# Shaping a minibinder against a Chromadorea PID domain

A tryptophan in a loop near the N-terminus marks the binding site on our target, a PID domain-containing protein from Chromadorea. The site also spans a largely hydrophobic helix face and a strand. All structures and binding outcomes here are computed, not measured.

Target: MPHSIIVGGRQTEWQHSSTTLIENCVSYSAHYLGSMEISNVEGTEDSRRAMIKLKSGIREISRIPQVLLEISVSGVRVLDAFTKLLTVEHSITQIQIVCQDERDLNCFAYISQDGERHFCHVFCVLTADVATEIILTLGQAFEVCYRIAGKTCGSDE

Starting minibinder, 81 residues: QKSKSSYPFLKAVMGMKGMSKKEKLREAIKELGKYYGVDDEILKEAENDEISEDELLKKIRKIIDSGDLRFLRFFLFFLFQ

In silico complex, binder last:
Amino acid sequence: MPHSIIVGGRQTEWQHSSTTLIENCVSYSAHYLGSMEISNVEGTEDSRRAMIKLKSGIREISRIPQVLLEISVSGVRVLDAFTKLLTVEHSITQIQIVCQDERDLNCFAYISQDGERHFCHVFCVLTADVATEIILTLGQAFEVCYRIAGKTCGSDE
Amino acid sequence: QKSKSSYPFLKAVMGMKGMSKKEKLREAIKELGKYYGVDDEILKEAENDEISEDELLKKIRKIIDSGDLRFLRFFLFFLFQ
């Protein structure tokens, strides 16, 4: 473990090594609620509405696709948990916003940009702590990517 | 010498719940000063009762842009809506 020392239950440093994010990835299990296009990225309104809409479409929790989220300096890769087929991937530069559902902290989303279009990708995990951990790992990936030079961390050429 | 980690700042900001937007922005400036050093004038100006949310956000962007924290621009929107 890096200088992560739990004193009174508080973590003081990134959970993962930079080497892990550069040379490999950190993987998390999640349920993929879906993706939908949004038009306004200047607030939480469209993303909140997307999360509500995708959650309301669920009839059976057992039928929600389970995925693996692979986070690294290359961005986010979303794989089907059983087939391991890549469903979607986004580089660090394609990811505009990360948000967490304030009424259901187990649920979070990220917004990707594809040209002029923006897409909200919504996920749910077992606990709010796991959702927070994923967001922090993505934050670490952004920092590592920035520090090792813009061109290698997903800058479009 | 290695750049300081942004983890303490991001962790603190993600823990800011039940606060108004202006309160969050002021606390974010305090957290930046705590971990990374901030011009004392910026800290003093942020405590002004009449300062706008836009001015507070501009101060945060200025601090982030002048240091090795520019990648946090991707998370500012999450925090300060």

The binder's first helix meets the target's Trp14 loop and the helix carrying Leu136, while its fifth helix lies along the target's Phe142 and the Ile97–Gln100 strand. Every mutation is in the binder, and each variant is compared with the reference, the best design so far.

## F75E + F78E

The predicted effect of F75E + F78E is unfavorable. Binder Phe75 rests on the target's Val98, Ile135, Gly139 and Phe142, and Phe78 on its Cys99 and Gln100. Neither glutamate holds a contact, and the pose shifts. Charges probably suit this nonpolar surface poorly, and the starting design remains the reference.

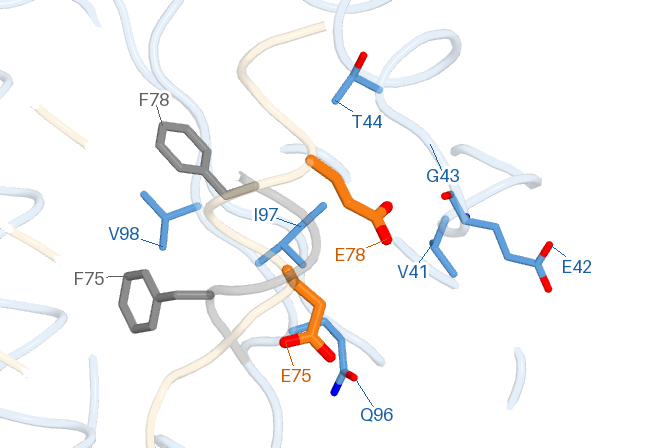
F75E and F78E near target Gln96, Ile97 and Val98, with old side chains gray, new ones orange and target residues blue. Here and below, any dashes link polar atoms that lie close in one sampled model; a bond that most other predictions lack is treated as absent in the text.

## K17H + F77Y

Consider K17H + F77Y, which is predicted to improve binding. Binder His17 settles against the target's Leu105, which lysine only grazed, and binder Lys24 gains a salt bridge to target Glu102. Tyr77 loses phenylalanine's steady contact with target Ile97. Credit cannot be divided, and both mutations enter the reference.

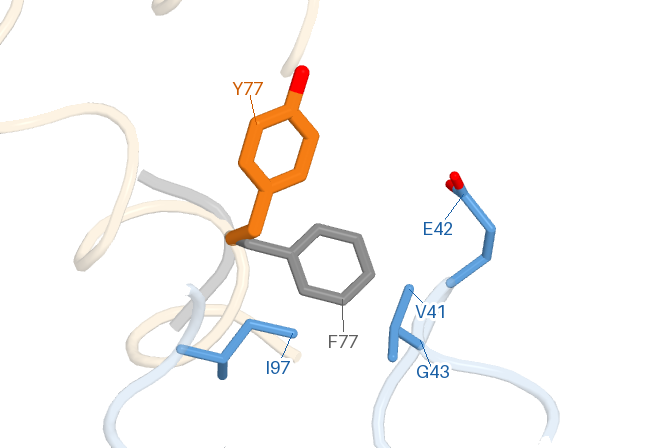
F77Y near target Gly43 and Ile97.

## S6M + M14F

With S6M + M14F, predicted binding moves sharply downward. Binder Met6 reaches target Trp14 but gives up serine's side-chain hydrogen bond to Glu143. Binder Phe14 keeps target Ile135 and reaches Gln100, but leaves Leu136. The pose shifts, perhaps to fit the extra bulk, and neither mutation is kept.

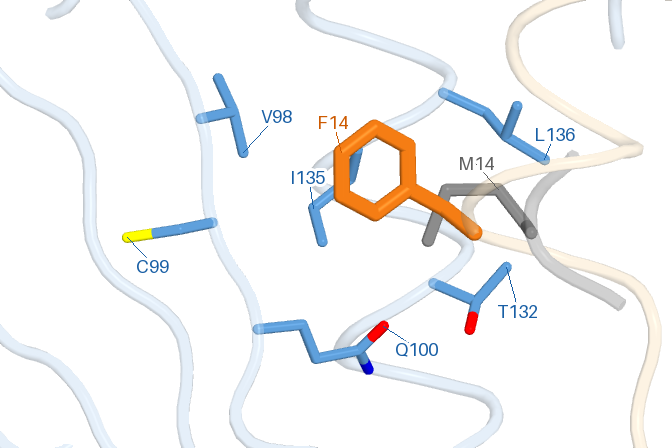
M14F near target Thr132, Ile135 and Leu136.

## Y7R

The Y7R variant should bind far less tightly than the reference. Binder Tyr7 lies across the target's Gln11, Thr12, Glu13, Trp14 and Leu136. Arginine retains only Trp14, and the binder moves. A flexible, charged chain seems a poor substitute for the broad ring, so tyrosine stays.

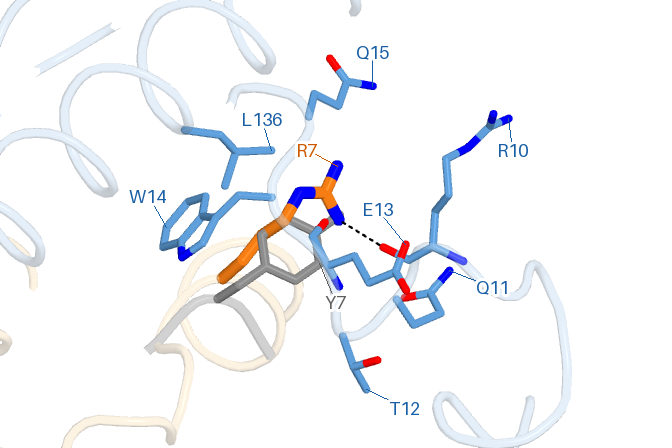
Y7R beside target Gln11–Trp14 and Leu136.

## Y7K

For Y7K, the prediction is strongly unfavorable. Lysine touches target Trp14 and hydrogen-bonds to the Glu13 backbone, but abandons Gln11, Thr12 and Leu136. The new bond apparently cannot repay the lost packing, and the reference stands.

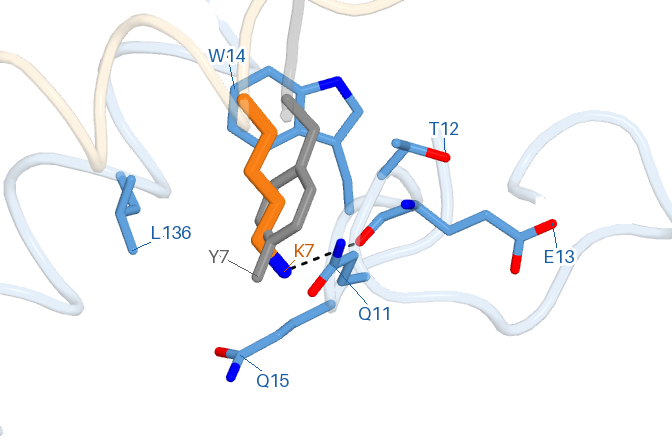
Y7K beside target Glu13, Trp14 and Leu136.

## S5G

Now take S5G, which is expected to worsen binding. Binder Ser5 hydrogen-bonds to target Trp14, whereas glycine merely brushes Glu143 and Arg147. Binder Lys4 and Asp68 also lose their links to Arg147. A small polar side chain may steady this loop, and serine is retained.

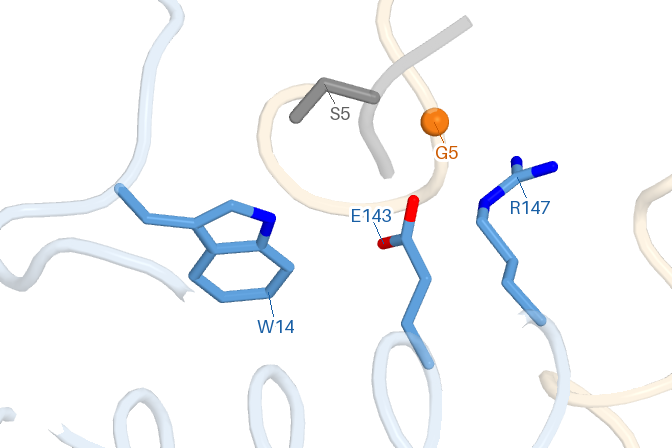
S5G near target Trp14, Glu143 and Arg147.

## L10R + F75R

L10R + F75R sends predicted binding steeply downward. In the reference, binder Leu10 and Phe75 both lie against target Gly139. The variant cannot be placed reliably, so its contacts are unknown, though long charged chains plausibly fit badly on this helix face. It is set aside.

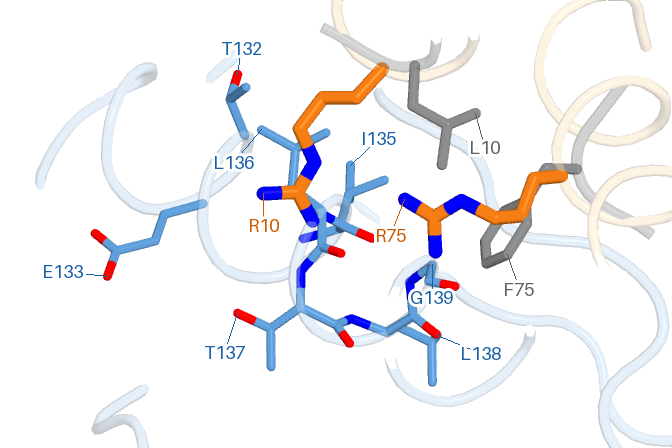
L10R and F75R laid onto the earlier design's pose, near target Ile135, Leu136 and Gly139.

## F74P

The F74P variant should bind far more tightly than the reference. Binder Phe74 touches target Gln96 and Phe142. Proline keeps Phe142, meets Ile97 and forms a backbone-to-backbone hydrogen bond with Val98. Because proline has no amide hydrogen, its carbonyl must be the acceptor, and the compact ring may let the backbone approach the strand.

The pose shifts: binder Ser6 gains hydrogen bonds to the backbone of target Gly139 and Gln140, while binder Lys4, Ser5 and Lys24 lose polar contacts. F74P joins the reference.

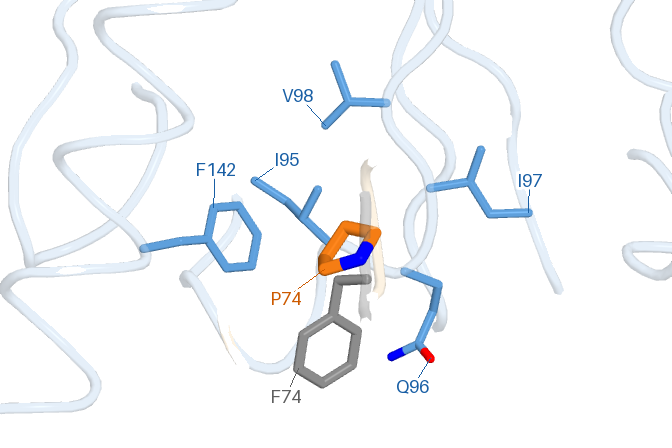
F74P beside target Ile97, Val98 and Phe142.

## F78M

F78M has essentially no predicted effect. Methionine preserves phenylalanine's contacts with target Cys99 and Ile135 but drops Gln100, suggesting that a ring is optional here. The reference keeps Phe78.

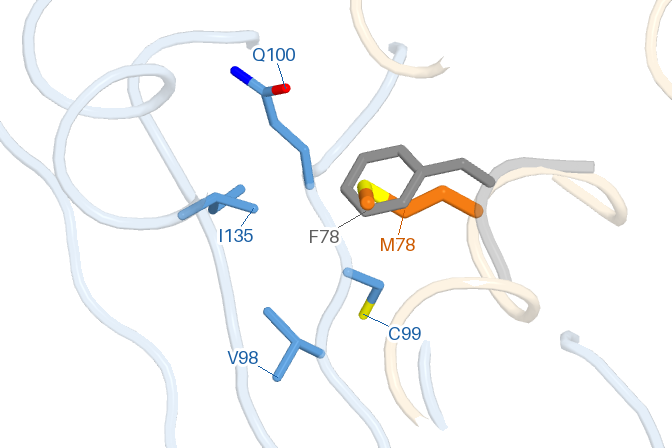
F78M near target Cys99, Gln100 and Ile135.

## D68N + F78L + F80L

Consider D68N + F78L + F80L, which should improve binding. Binder Asp68 has no stable partner in the reference. Asn68 packs against and hydrogen-bonds to target Tyr146, and its backbone bonds to Arg147. Leu78 retains only target Cys99, and position 80 still just skims Thr44.

Binder Ser5 now bonds to target Glu13 and Trp14, and the Lys24 salt bridge returns, although Ser6 releases Gly139 and Gln140. The neutral amide is a plausible contributor, but it is not tested alone. All three mutations carry forward.

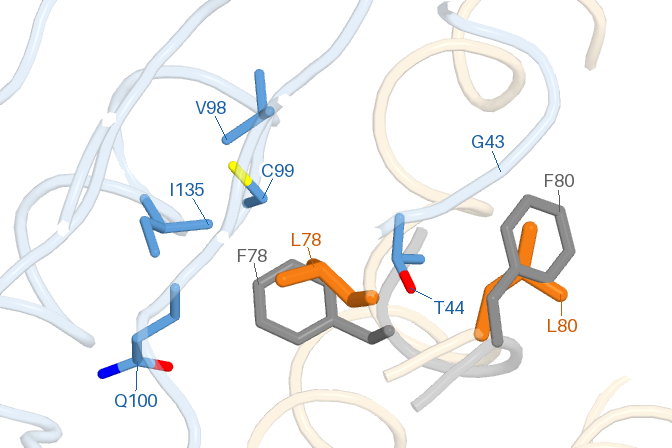
F78L and F80L near target Thr44, Cys99 and Ile135.

## S6P + L10I + Q81Y

For S6P + L10I + Q81Y, the predicted direction is downward. Binder Pro6 touches target Glu143 without serine's hydrogen bonds, while Ile10 keeps Leu136. Binder Tyr81 trades glutamine's contacts with target Gln100 and Glu102 for Thr44, Ser47, Arg48 and Met51. Disturbed bonding around the binder's N-terminus may outweigh that added packing. The reference is unchanged.

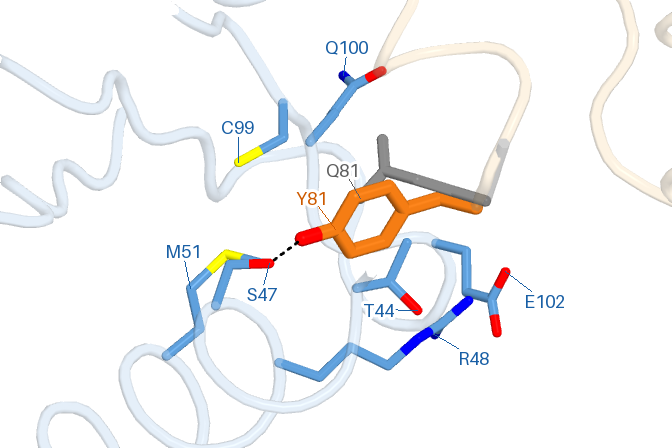
Q81Y near target Thr44, Ser47, Arg48 and Met51.

## S6E + F71Q

The S6E + F71Q variant should bind much more weakly than the reference. Binder Glu6 leaves target Glu143, possibly through charge repulsion, and bonds to Ser18 and Arg147. Binder Phe71 covers target Phe142, Glu143 and Tyr146; glutamine keeps only Tyr146 and meets Ile92 and Cys145 as the pose shifts. Both mutations are dropped.

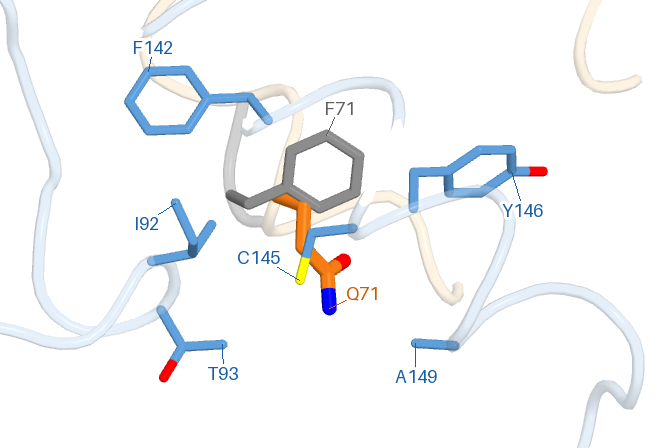
F71Q near target Ile92, Phe142 and Tyr146, with the old binder laid onto the new pose.

## R70W + L78W

R70W + L78W is predicted to be very unfavorable. Binder Trp70 lies against target Tyr146, which arginine hardly reached, and Lys151. However, Trp78 loses leucine's hold on target Cys99, and binder Asn68 loses its bond to Arg147. Either indole may be too bulky, and neither is adopted.

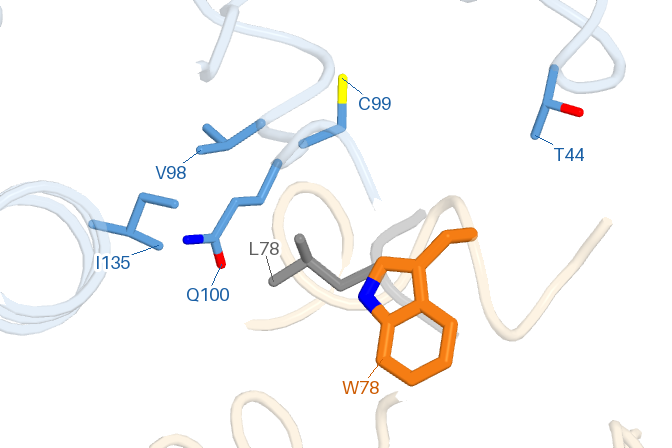
L78W near target Thr44 and Cys99.

## S5D + Y7H + F75E

Take S5D + Y7H + F75E, which is expected to worsen binding greatly. It replaces the binder's Ser5 and Tyr7, both on the target's Trp14 loop, and puts a charge where Phe75 meets nonpolar residues. No trustworthy pose emerges, so the contacts cannot assign blame. The reference holds.

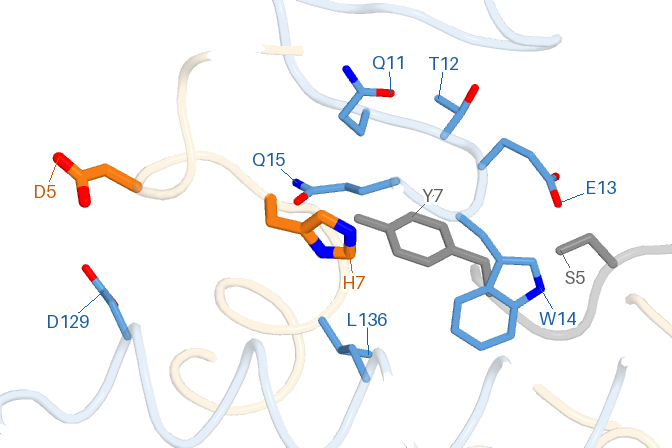
S5D and Y7H laid onto the earlier design's pose, near target Glu13 and Trp14.

## Y7F + K11N

With Y7F + K11N, predicted binding stays level. Binder Phe7 reproduces tyrosine's packing on target Gln11–Trp14 and Leu136, while position 11 remains at the fringe. The six-membered ring, rather than its hydroxyl, appears to matter. Neither mutation is carried forward.

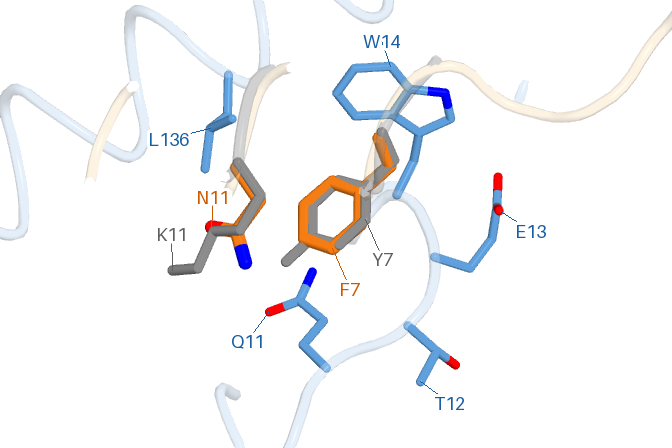
Y7F and K11N near target Gln11, Trp14 and Leu136.

## K4H + Y7T + F75W

The K4H + Y7T + F75W variant should bind far less tightly. Binder position 4 is peripheral before and after. Thr7 reaches only target Trp14, and Trp75 keeps most of phenylalanine's partners but loses Ile135. The pose shifts and the variant is discarded. Losing the ring at position 7 is a likely cause, though Trp75 may contribute.

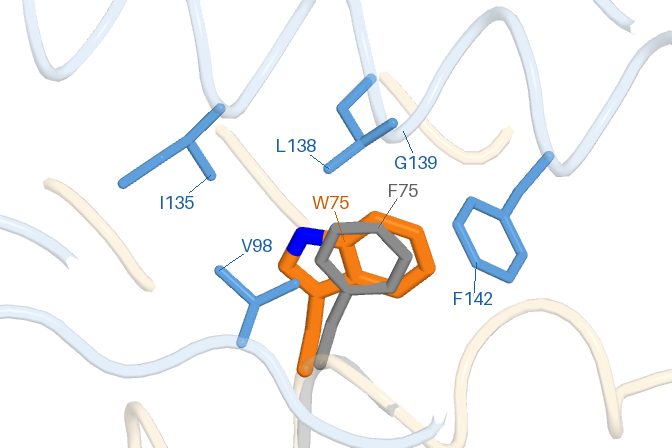
F75W near target Val98, Ile135 and Phe142.

## L10V + N68Y

The computed effect of L10V + N68Y is strongly unfavorable. Binder Val10 still meets target Leu136. Tyr68 touches target Tyr146 but lacks asparagine's hydrogen bonds to it and to Arg147. Those bonds may matter, as may leucine's longer reach, and the reference keeps both residues.

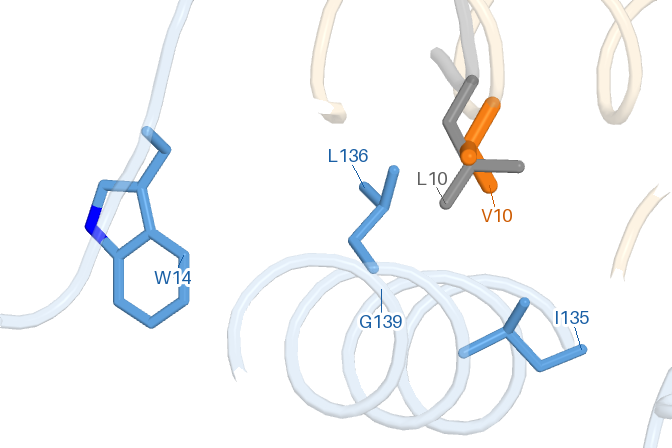
L10V near target Ile135, Leu136 and Gly139.

## S5N + Y77M + L80M

Consider S5N + Y77M + L80M, which should leave binding about the same. Binder Asn5 still bonds to target Glu13 and now packs against Trp14. In the reference, Tyr77 has come to hydrogen-bond with the target's Gly43 backbone and Ser47. Methionine loses those bonds and the Cys99 contact but stays against Gly43, Thr44 and Ile97, so the hydroxyl seems dispensable. Position 80 remains marginal, and the reference stands.

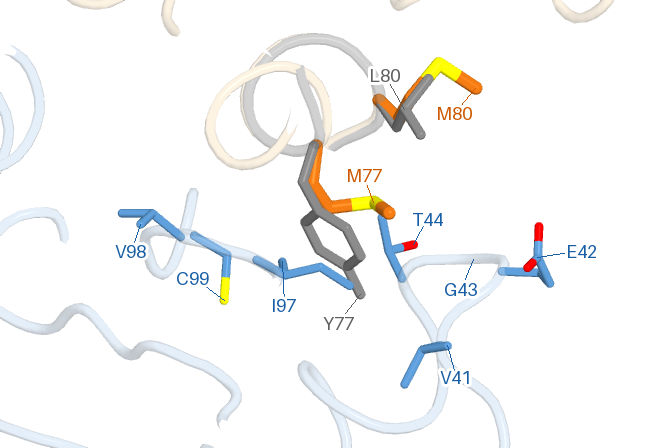
Y77M and L80M near target Gly43, Thr44 and Ile97.

## K24R + F71M + L80I

K24R + F71M + L80I moves predicted binding neither up nor down appreciably. Binder Arg24 loses lysine's salt bridge to target Glu102, while Ile80 makes firmer contact with Thr44. Met71 preserves the packing on target Phe142, Glu143 and Tyr146, suggesting that a nonaromatic hydrophobe can serve. The reference is retained.

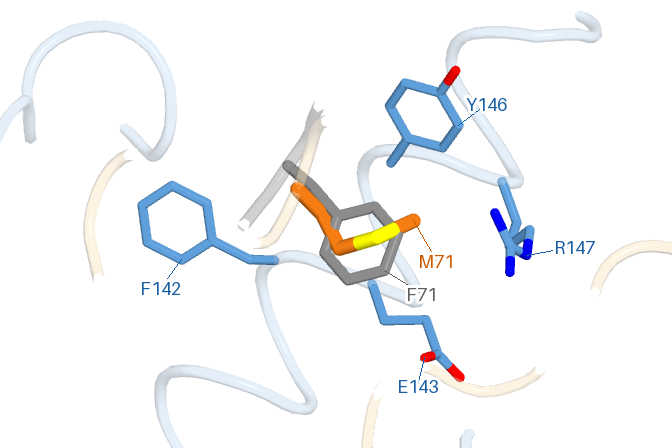
F71M beside target Phe142, Glu143 and Tyr146.

## The final design

The best design carries K17H + D68N + F74P + F77Y + F78L + F80L. It is predicted to bind far better than the start, with a confidently modelled interface.

Final sequence: QKSKSSYPFLKAVMGMHGMSKKEKLREAIKELGKYYGVDDEILKEAENDEISEDELLKKIRKIIDSGNLRFLRPFLYLLLQ

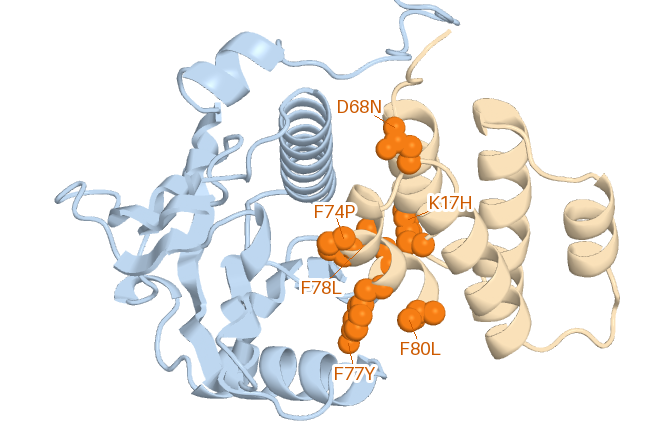
The final complex, with the target pale blue, the binder pale orange and side chains that differ from the start as orange spheres.

## What this target wants

The predictions most clearly favor tyrosine or phenylalanine at binder position 7, spanning the target's Trp14 loop and Leu136, and proline at 74, bonded through its backbone to target Val98.

Other preferences rest mostly on combined mutations. Against the target's helix and strand, the predictions favor binder Leu10, Met14 and Phe75, with phenylalanine or methionine at 71, tyrosine or methionine at 77, and leucine, methionine or phenylalanine at 78. At the edges they favor binder His17 against target Leu105 and small hydrogen-bonding residues: serine or asparagine at 5 for the Trp14 loop, Ser6 for Glu143 and Asn68 for Tyr146. Position 80 is permissive among the hydrophobes tried.

They disfavor losing the six-membered ring at 7, glycine at 5, and variants with charges at 10, 75 or 78. Variants that replace Ser6 or put tryptophan into the fifth helix also fare worse, even when the new side chain finds extra contacts.